The target is the HTH-type transcriptional regulator CymR from an unclassified Verrucomicrobiota organism.

Target sequence: MKISTKGHYGLLSLIDVALNQADGPVTLNDIALRQSLSVKYLWQVLNPLKASGFLKTTRGAKGGYVLARQPENITMLDVLTTLEGPISILKCVTQEESCPRVRSCVGRTVWANVNQTIEKVLADTTLAKLLYQQTPTGSGKTTGACQ

Starting minibinder sequence: SREELAELILKEMDKLEEDYDKYDKFIKAVFEALGDDVDEDAVYNLPIMTAEELLDFFEKNPEAFKLFIKYINQ

The predicted pose of the binder on its target:
Amino acid sequence: MKISTKGHYGLLSLIDVALNQADGPVTLNDIALRQSLSVKYLWQVLNPLKASGFLKTTRGAKGGYVLARQPENITMLDVLTTLEGPISILKCVTQEESCPRVRSCVGRTVWANVNQTIEKVLADTTLAKLLYQQTPTGSGKTTGACQ
Amino acid sequence: SREELAELILKEMDKLEEDYDKYDKFIKAVFEALGDDVDEDAVYNLPIMTAEELLDFFEKNPEAFKLFIKYINQ
Repeated sequence: MKISTKGHYGLLSLIDVALNQADGPVTLNDIALRQSLSVKYLWQVLNPLKASGFLKTTRGAKGGYVLARQPENITMLDVLTTLEGPISILKCVTQEESCPRVRSCVGRTVWANVNQTIEKVLADTTLAKLLYQQTPTGSGKTTGACQ
Repeated sequence: SREELAELILKEMDKLEEDYDKYDKFIKAVFEALGDDVDEDAVYNLPIMTAEELLDFFEKNPEAFKLFIKYINQ
């Protein structure tokens, strides 16, 4: 399993919108500036998030992006699945037809359990929980790129 | 009527935007057709344009309008 920069910046973009939408819809250009991303790259992560119902747009001079779901209804599993595809640490865990031994492999059982545990952690992690973790420190910054 | 056309374009644009695969292909085709003269910020910001702004964009970019008609009829 690998969480790409696409998955990482998709998450940061959702957090950015969630934190800034109180002042009105958040423009693509403002997110790009705050996250130090090109508009092209940011569009590549926002477009699928909008199409999957995490974000919506408002049109007009004050237009931009807002969350389309409440933060408690946005899980990291759903976000990462949208941007990266199904969580899979090994092909035979999520694509049973990829291995002729799939039904008899003891090792697969171990990796299936690990994969399920990862999915459970991501499914239990909501955007609301992430935003709450930012709040208890009272002084944490919400901007900045990880590289 | 100009206003009726603009509102129809807006309605069809909203529908196209909900289909990720079609919309992605439409945008790539627009960049291909418009080439170096493309206003990239305008193209990436189509989802926040008003009906009048969308009509103005397609009037200035007739090849993008031909592509738009093609993709909404699929």

All structures and outcomes below are computed predictions, and none has been tested experimentally.

## Variant 1: position 44

Predicted affinity following the binder mutation Tyr44 to Asp turns out far lower. The tyrosine, in helix 3, packs against the target's Val39, Lys40 and Trp43, whereas the variant has no reliable docked position. A short, charged side chain probably cannot cover this largely nonpolar patch.

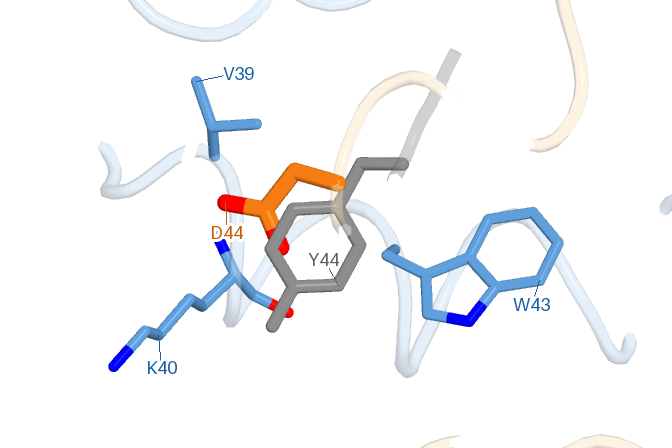
Tyr44 to Asp near target Val39, Lys40 and Trp43, with the old side chain gray, the new one orange and target residues blue. Each close-up shows one of several predicted models, with close polar atoms joined by dashes; the discussion ignores those that don't recur across predictions.

## Variant 2: position 49

In terms of predicted binding, Met49 to Arg is neither a gain nor a loss relative to the current lead, still the starting design. Both residues hydrogen-bond to target Arg59 through the binder's loop backbone, which likely explains why the side chain can change.

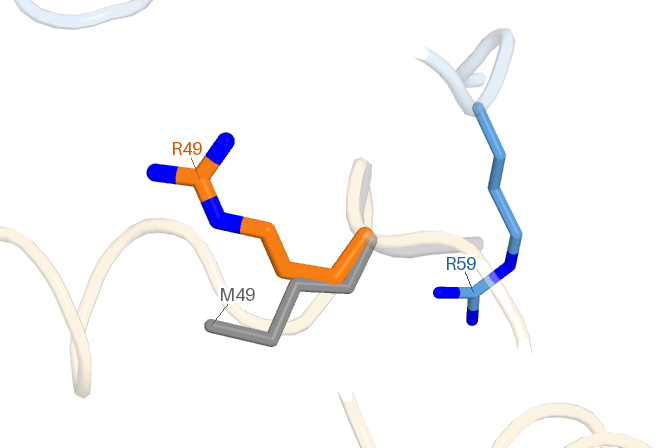
Met49 to Arg beside target Arg59.

## Variant 3: position 23

Changing Tyr23 to Ser is expected to leave an about equally good binder. In helix 2, tyrosine rests on target Trp43, which serine only grazes, and the binder's Pro47 also stops packing on target Thr57. Both contacts appear dispensable.

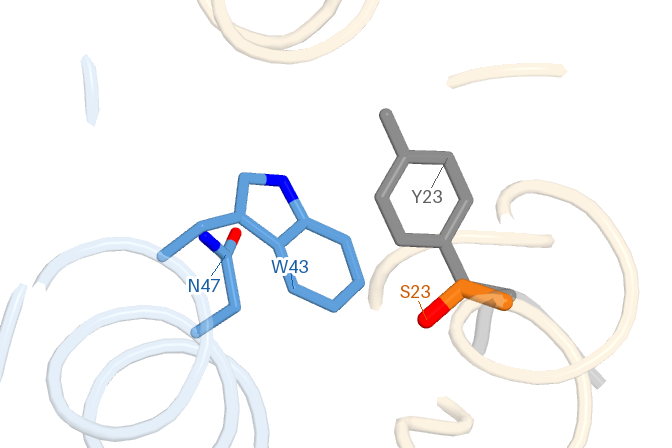
Tyr23 to Ser near target Trp43 and Asn47.

## Variant 4: positions 18 and 45

Under Glu18 to Asn and Asn45 to Met, modelled binding is impaired. Position 18, in helix 1, only brushes target Ala51 either way. In helix 3, Asn45 hydrogen-bonds to target Asn29, while methionine finds no stable partner, and Pro47's packing on target Thr57 lapses. The lost bond may contribute, but neither mutation is tested alone.

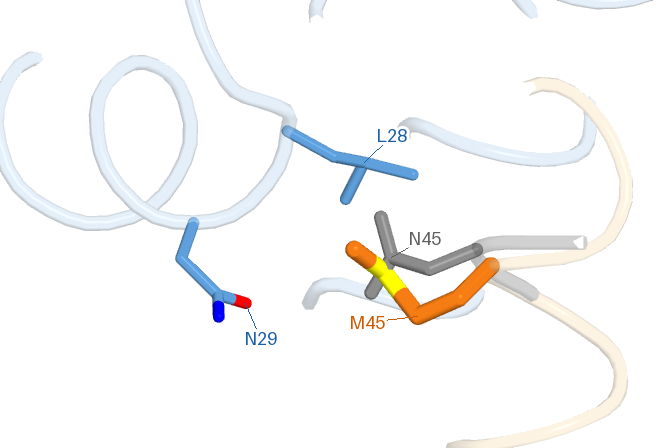
Asn45 to Met near target Leu28 and Asn29.

## Variant 5: positions 46 and 47

Leu46 to Glu with Pro47 to Trp: probable severe impairment of binding. The backbone of both original loop residues hydrogen-bonds to target Arg59, and Pro47 also bonds to and packs on target Thr57. The variant cannot be placed with confidence. Adding charge and replacing a rigid proline with a bulky ring may together distort the loop.

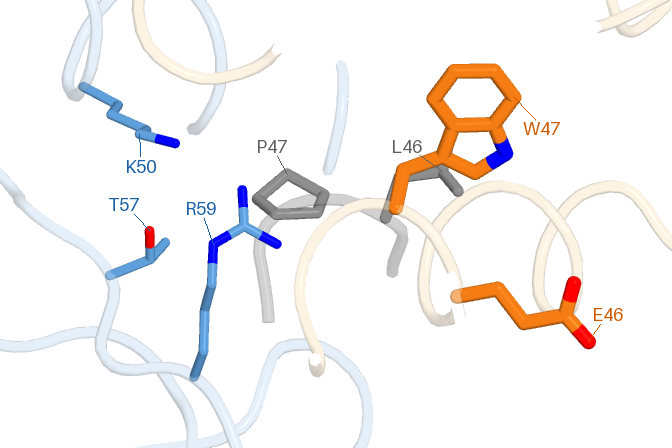
Leu46 to Glu and Pro47 to Trp, overlaid on the earlier design's pose, with target Lys50, Thr57 and Arg59.

## Variant 6: positions 27 and 50

With Ile27 to Thr and Thr50 to Ser, the predicted affinity is seemingly higher than the current lead's. Position 27, in helix 2, still packs on target Trp43, and loop position 50 still skims target Arg59 and Gly60. The binder's Phe31 gains Trp43, its Tyr23 shifts from Trp43 to target Asn47, and its Pro47 stops packing on target Thr57. These shifts do not clearly explain the gain or assign it to either mutation. Both are kept in the new lead.

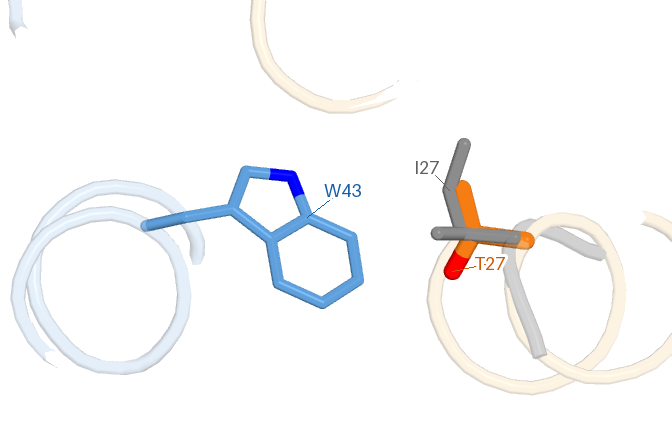
Ile27 to Thr beside target Trp43.

## Variant 7: positions 44 and 50

Computed affinity following Tyr44 to Gln and Ser50 to Gly turns out far lower. Glutamine keeps the contact with target Trp43 but loses Val39 and Lys40, while position 50 stays peripheral. Reduced coverage of the patch is a plausible cause, although glycine might also loosen the loop.

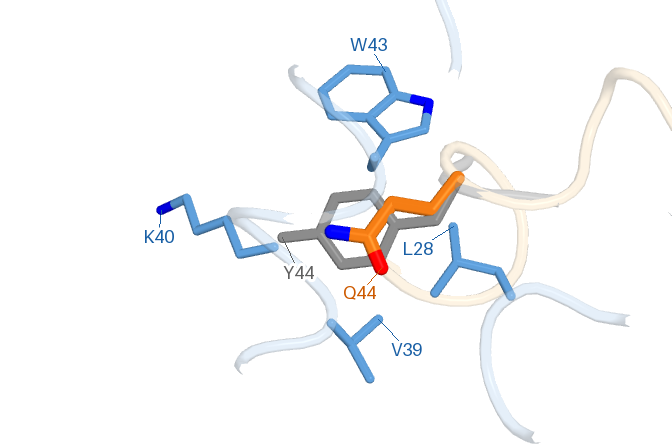
Tyr44 to Gln with target Leu28, Val39, Lys40 and Trp43.

## Variant 8: positions 44 and 48

In terms of predicted binding, Tyr44 to Leu with Ile48 to Gln is a long step backward from the current lead. Ile48, in the loop, packs on target Thr57, Gly63 and Gly64, and shares a backbone hydrogen bond with target Gly60. Glycines expose a surface that a nonpolar side chain can approach closely. With both this isoleucine and the tyrosine ring replaced, no dependable complex emerges, and the cost cannot be divided between them.

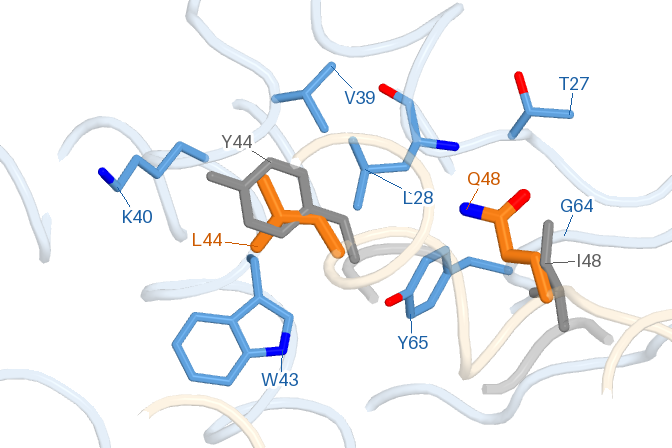
Tyr44 to Leu and Ile48 to Gln, with target residues including Val39, Trp43, Gly64 and Tyr65.

## Variant 9: positions 44 and 50

Swapping Tyr44 to Asp and Ser50 to Asp is expected to leave a much weaker binder. No credible docking replaces the tyrosine's packing or the serine's light contact. Asp44 alone was similarly damaging in the starting design, so little can be learned about Asp50.

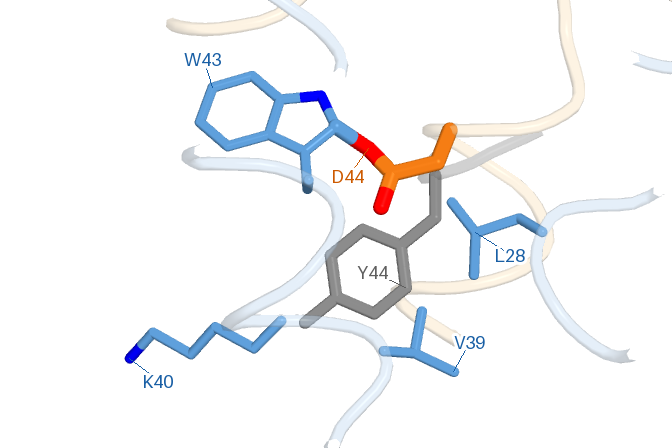
Tyr44 to Asp with target Leu28, Val39, Lys40 and Trp43.

## Variant 10: position 20

Under Tyr20 to Trp, modelled binding is improved. The helix 2 tyrosine packs on target Asn47 and Pro48, and tryptophan retains both while also reaching target Trp43. The binder's Tyr23 returns from Asn47 to Trp43, which its Phe31 leaves. The larger ring probably covers more of the target helix. This variant becomes the current lead.

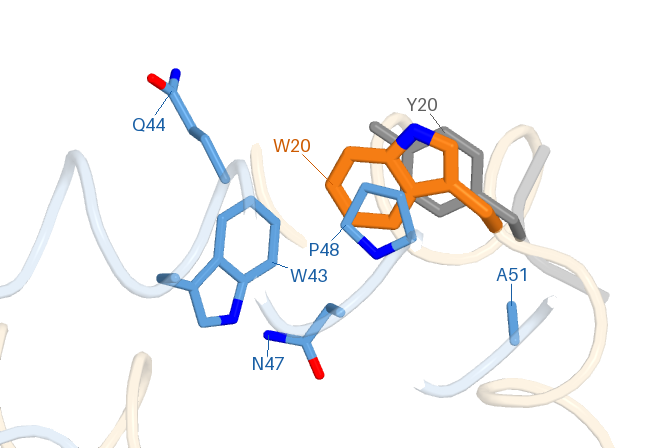
Tyr20 to Trp with target Trp43, Gln44, Asn47, Pro48 and Ala51.

## Variant 11: positions 10 and 17

Leu10 to Arg with Glu17 to Asp: probable major loss of binding. In helix 1, Leu10 packs on target Arg59, and Glu17 forms salt bridges with target Lys50 and Arg59. The variant's placement is uncertain. The new arginine may repel Arg59, and the shorter aspartate may not reach its partners, but these effects are not separated.

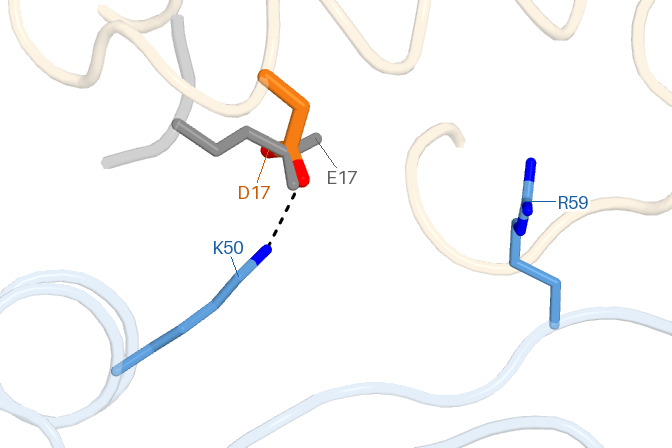
Glu17 to Asp near target Lys50 and Arg59.

## Variant 12: position 23

Seemingly, the Tyr23 to Phe variant's predicted affinity is about the same as the current lead's. Either ring packs on target Trp43, so the hydroxyl appears unnecessary. The binder's Trp20 and Asp24 pick up target Gln44, its Pro47 meets Trp43, and its Asn45 loses the bond to target Asn29, with no clear net effect.

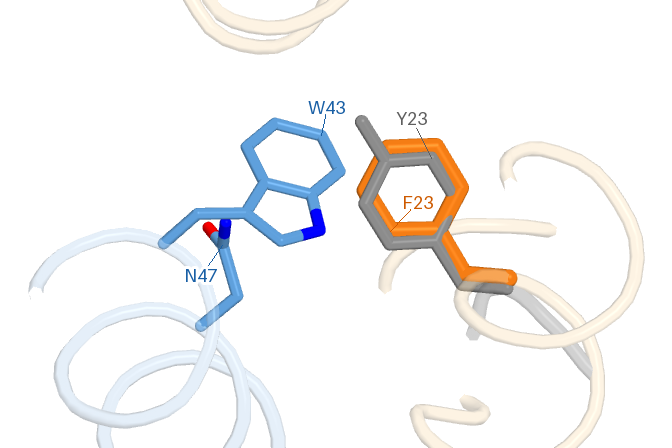
Tyr23 to Phe near target Trp43 and Asn47.

## Variant 13: positions 20 and 48

Predicted affinity following Trp20 to Tyr and Ile48 to Gln turns out far lower. Position 20 trades target Trp43 for Ala51. Gln48 keeps the backbone bond to target Gly60 and the packing on Gly64, bonds to the Leu28 backbone and meets Tyr65, but loses Thr57 and Gly63. The binder's Tyr23 moves from target Trp43 to Asn47, and its Asn45 bond lapses. Undoing the tryptophan gain probably explains part of the drop, and a polar residue at 48 may add to it.

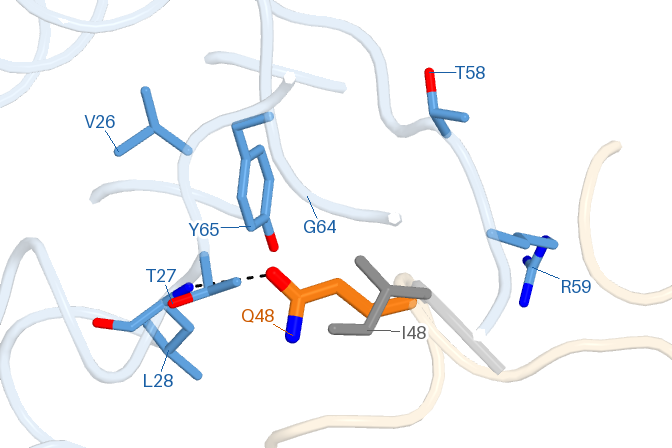
Ile48 to Gln among target residues including Leu28, Arg59, Gly64 and Tyr65.

## Variant 14: position 17

In terms of modelled binding, Glu17 to Pro is a large step backward. The salt bridges disappear, and proline only grazes target Lys50 and Ala51, although the binder's Trp20 and Tyr23 gain contacts. Besides removing the charge, proline may disrupt helix 1, since it lacks a backbone amide hydrogen.

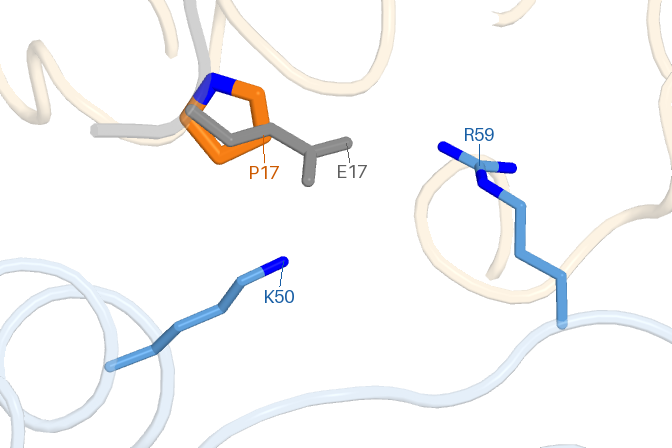
Glu17 to Pro near target Lys50 and Arg59.

## Variant 15: position 54

Changing Leu54 to Tyr is expected to leave a far weaker binder. The helix 4 leucine scarcely reaches target Arg59, whereas tyrosine packs on it and hydrogen-bonds to it. The binder's Pro47 gains target Trp43, but its Trp20 loses that residue and its Asn45 loses target Asn29. The contacts do not explain so large a drop, though the ring may crowd the site.

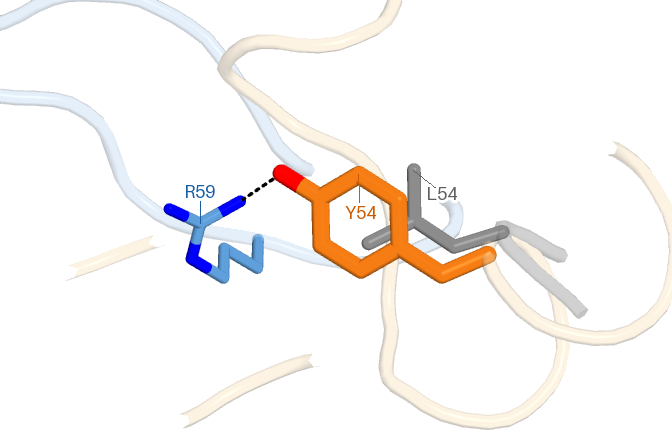
Leu54 to Tyr beside target Arg59.

## Variant 16: position 44

Under Tyr44 to Asp, now made in the current lead, predicted binding is severely impaired. Once again, losing the ring that lies on target Val39, Lys40 and Trp43 leaves no trustworthy binding mode. The gains made elsewhere apparently cannot replace it.

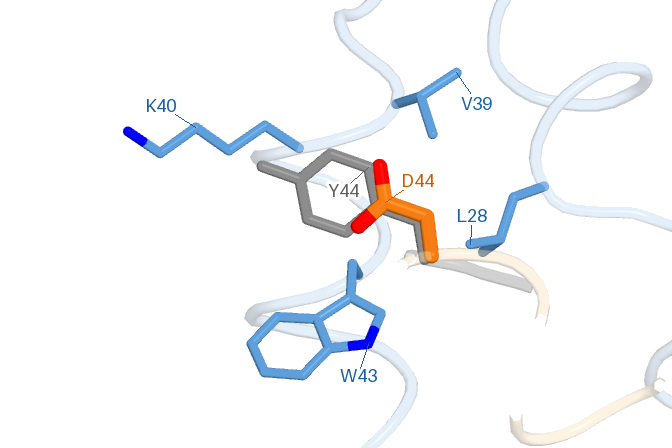
Tyr44 to Asp, overlaid on the earlier design's pose, with target Leu28, Val39, Lys40 and Trp43.

## Variant 17: position 17

Glu17 to Met: probable impairment of binding. Methionine only brushes target Lys50, Ala51 and Arg59 and cannot form salt bridges. The binder's Trp20 gains target Gln44, and its Asn45 bond is lost. Because methionine suits a helix, the result suggests that the charge itself matters, and that proline carried an extra structural cost.

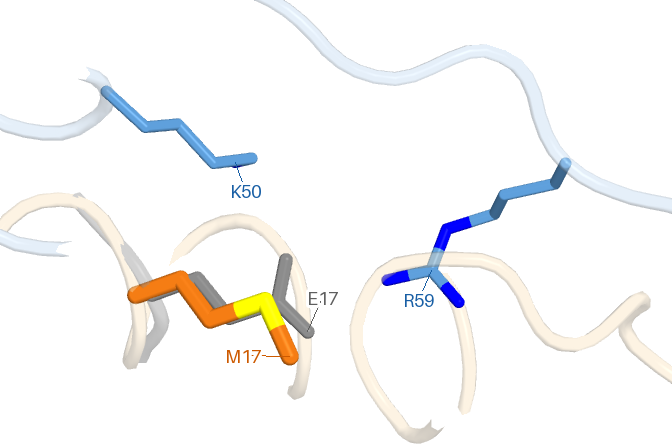
Glu17 to Met near target Lys50 and Arg59.

## Variant 18: position 10

Seemingly, the Leu10 to Tyr variant's computed affinity is about level with the current lead's. Both side chains pack on target Arg59, and the binder's Tyr23 adds contacts with target Trp43 and Asn47 to no evident benefit. This site appears to accept either an aliphatic or an aromatic surface.

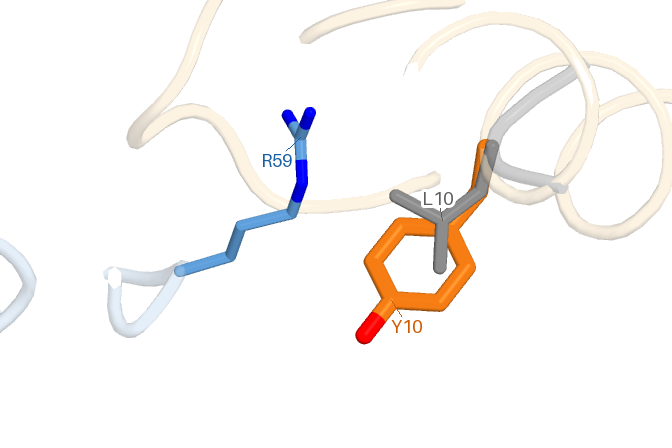
Leu10 to Tyr beside target Arg59.

## Variant 19: position 44

Predicted affinity following Tyr44 to Val turns out far lower. Valine packs on target Leu28, Val39 and Trp43 but misses Lys40. The binder's Trp20 and Tyr23 leave Trp43 for target Ala51 and Asn47, respectively, while its Phe31 moves onto Trp43. Nonpolar character alone seems insufficient, and the size and flat face of tyrosine probably matter.

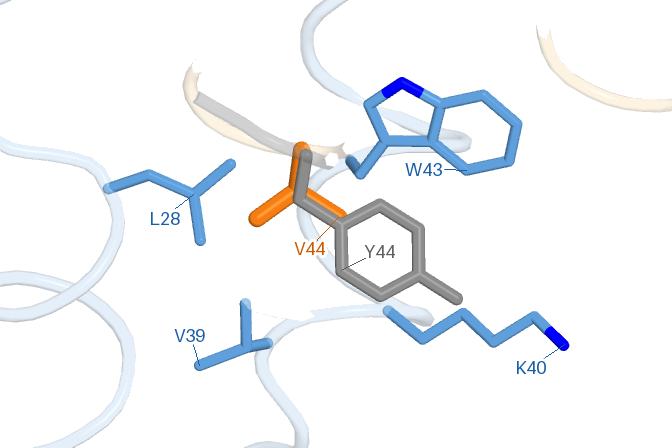
Tyr44 to Val with target Leu28, Val39, Lys40 and Trp43.

## The final design

The best design is variant 10, which carries Tyr20 to Trp, Ile27 to Thr and Thr50 to Ser. It is confidently modelled and predicted to bind far better than the starting design.

Final sequence: SREELAELILKEMDKLEEDWDKYDKFTKAVFEALGDDVDEDAVYNLPIMSAEELLDFFEKNPEAFKLFIKYINQ

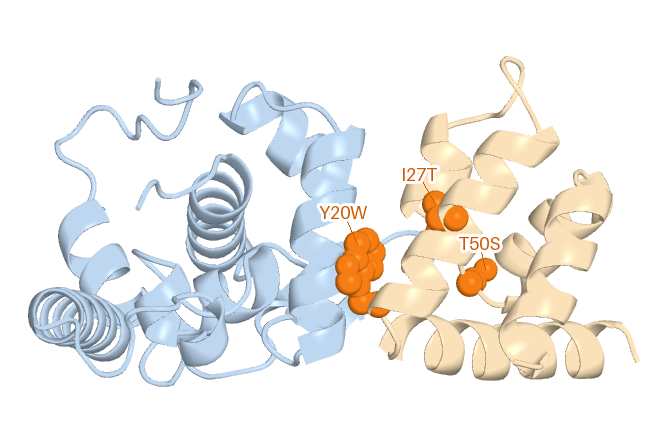
The final complex, with the target pale blue, the binder pale orange and side chains that differ from the start shown as orange spheres.

## What the target wants

The predictions favor large aromatic side chains around target Trp43. The binder's Tyr44 covers that residue along with Val39 and Lys40, and every variant replacing it fares far worse. At binder position 20, tryptophan is preferred to tyrosine and spans target Trp43, Asn47 and Pro48.

Around target Arg59, they favor an acidic binder Glu17 that also reaches target Lys50, with leucine or tyrosine at binder position 10. The binder's Asp14 forms another salt bridge to Arg59, though it is never varied. The binder loop from Leu46 to Met49 supplies backbone hydrogen bonds. Its Leu46, Pro47 and Ile48 are best retained, as is the neighboring Asn45, although the evidence for all of these comes from paired mutations. Thr27 and Ser50 are likewise supported only as a pair, while binder positions 23 and 49 tolerate the changes tried.

The changes to avoid are a smaller or nonaromatic residue at binder position 44, loss of the charge at 17, especially to proline, and tyrosine at 54, where added contacts accompany much weaker predicted binding.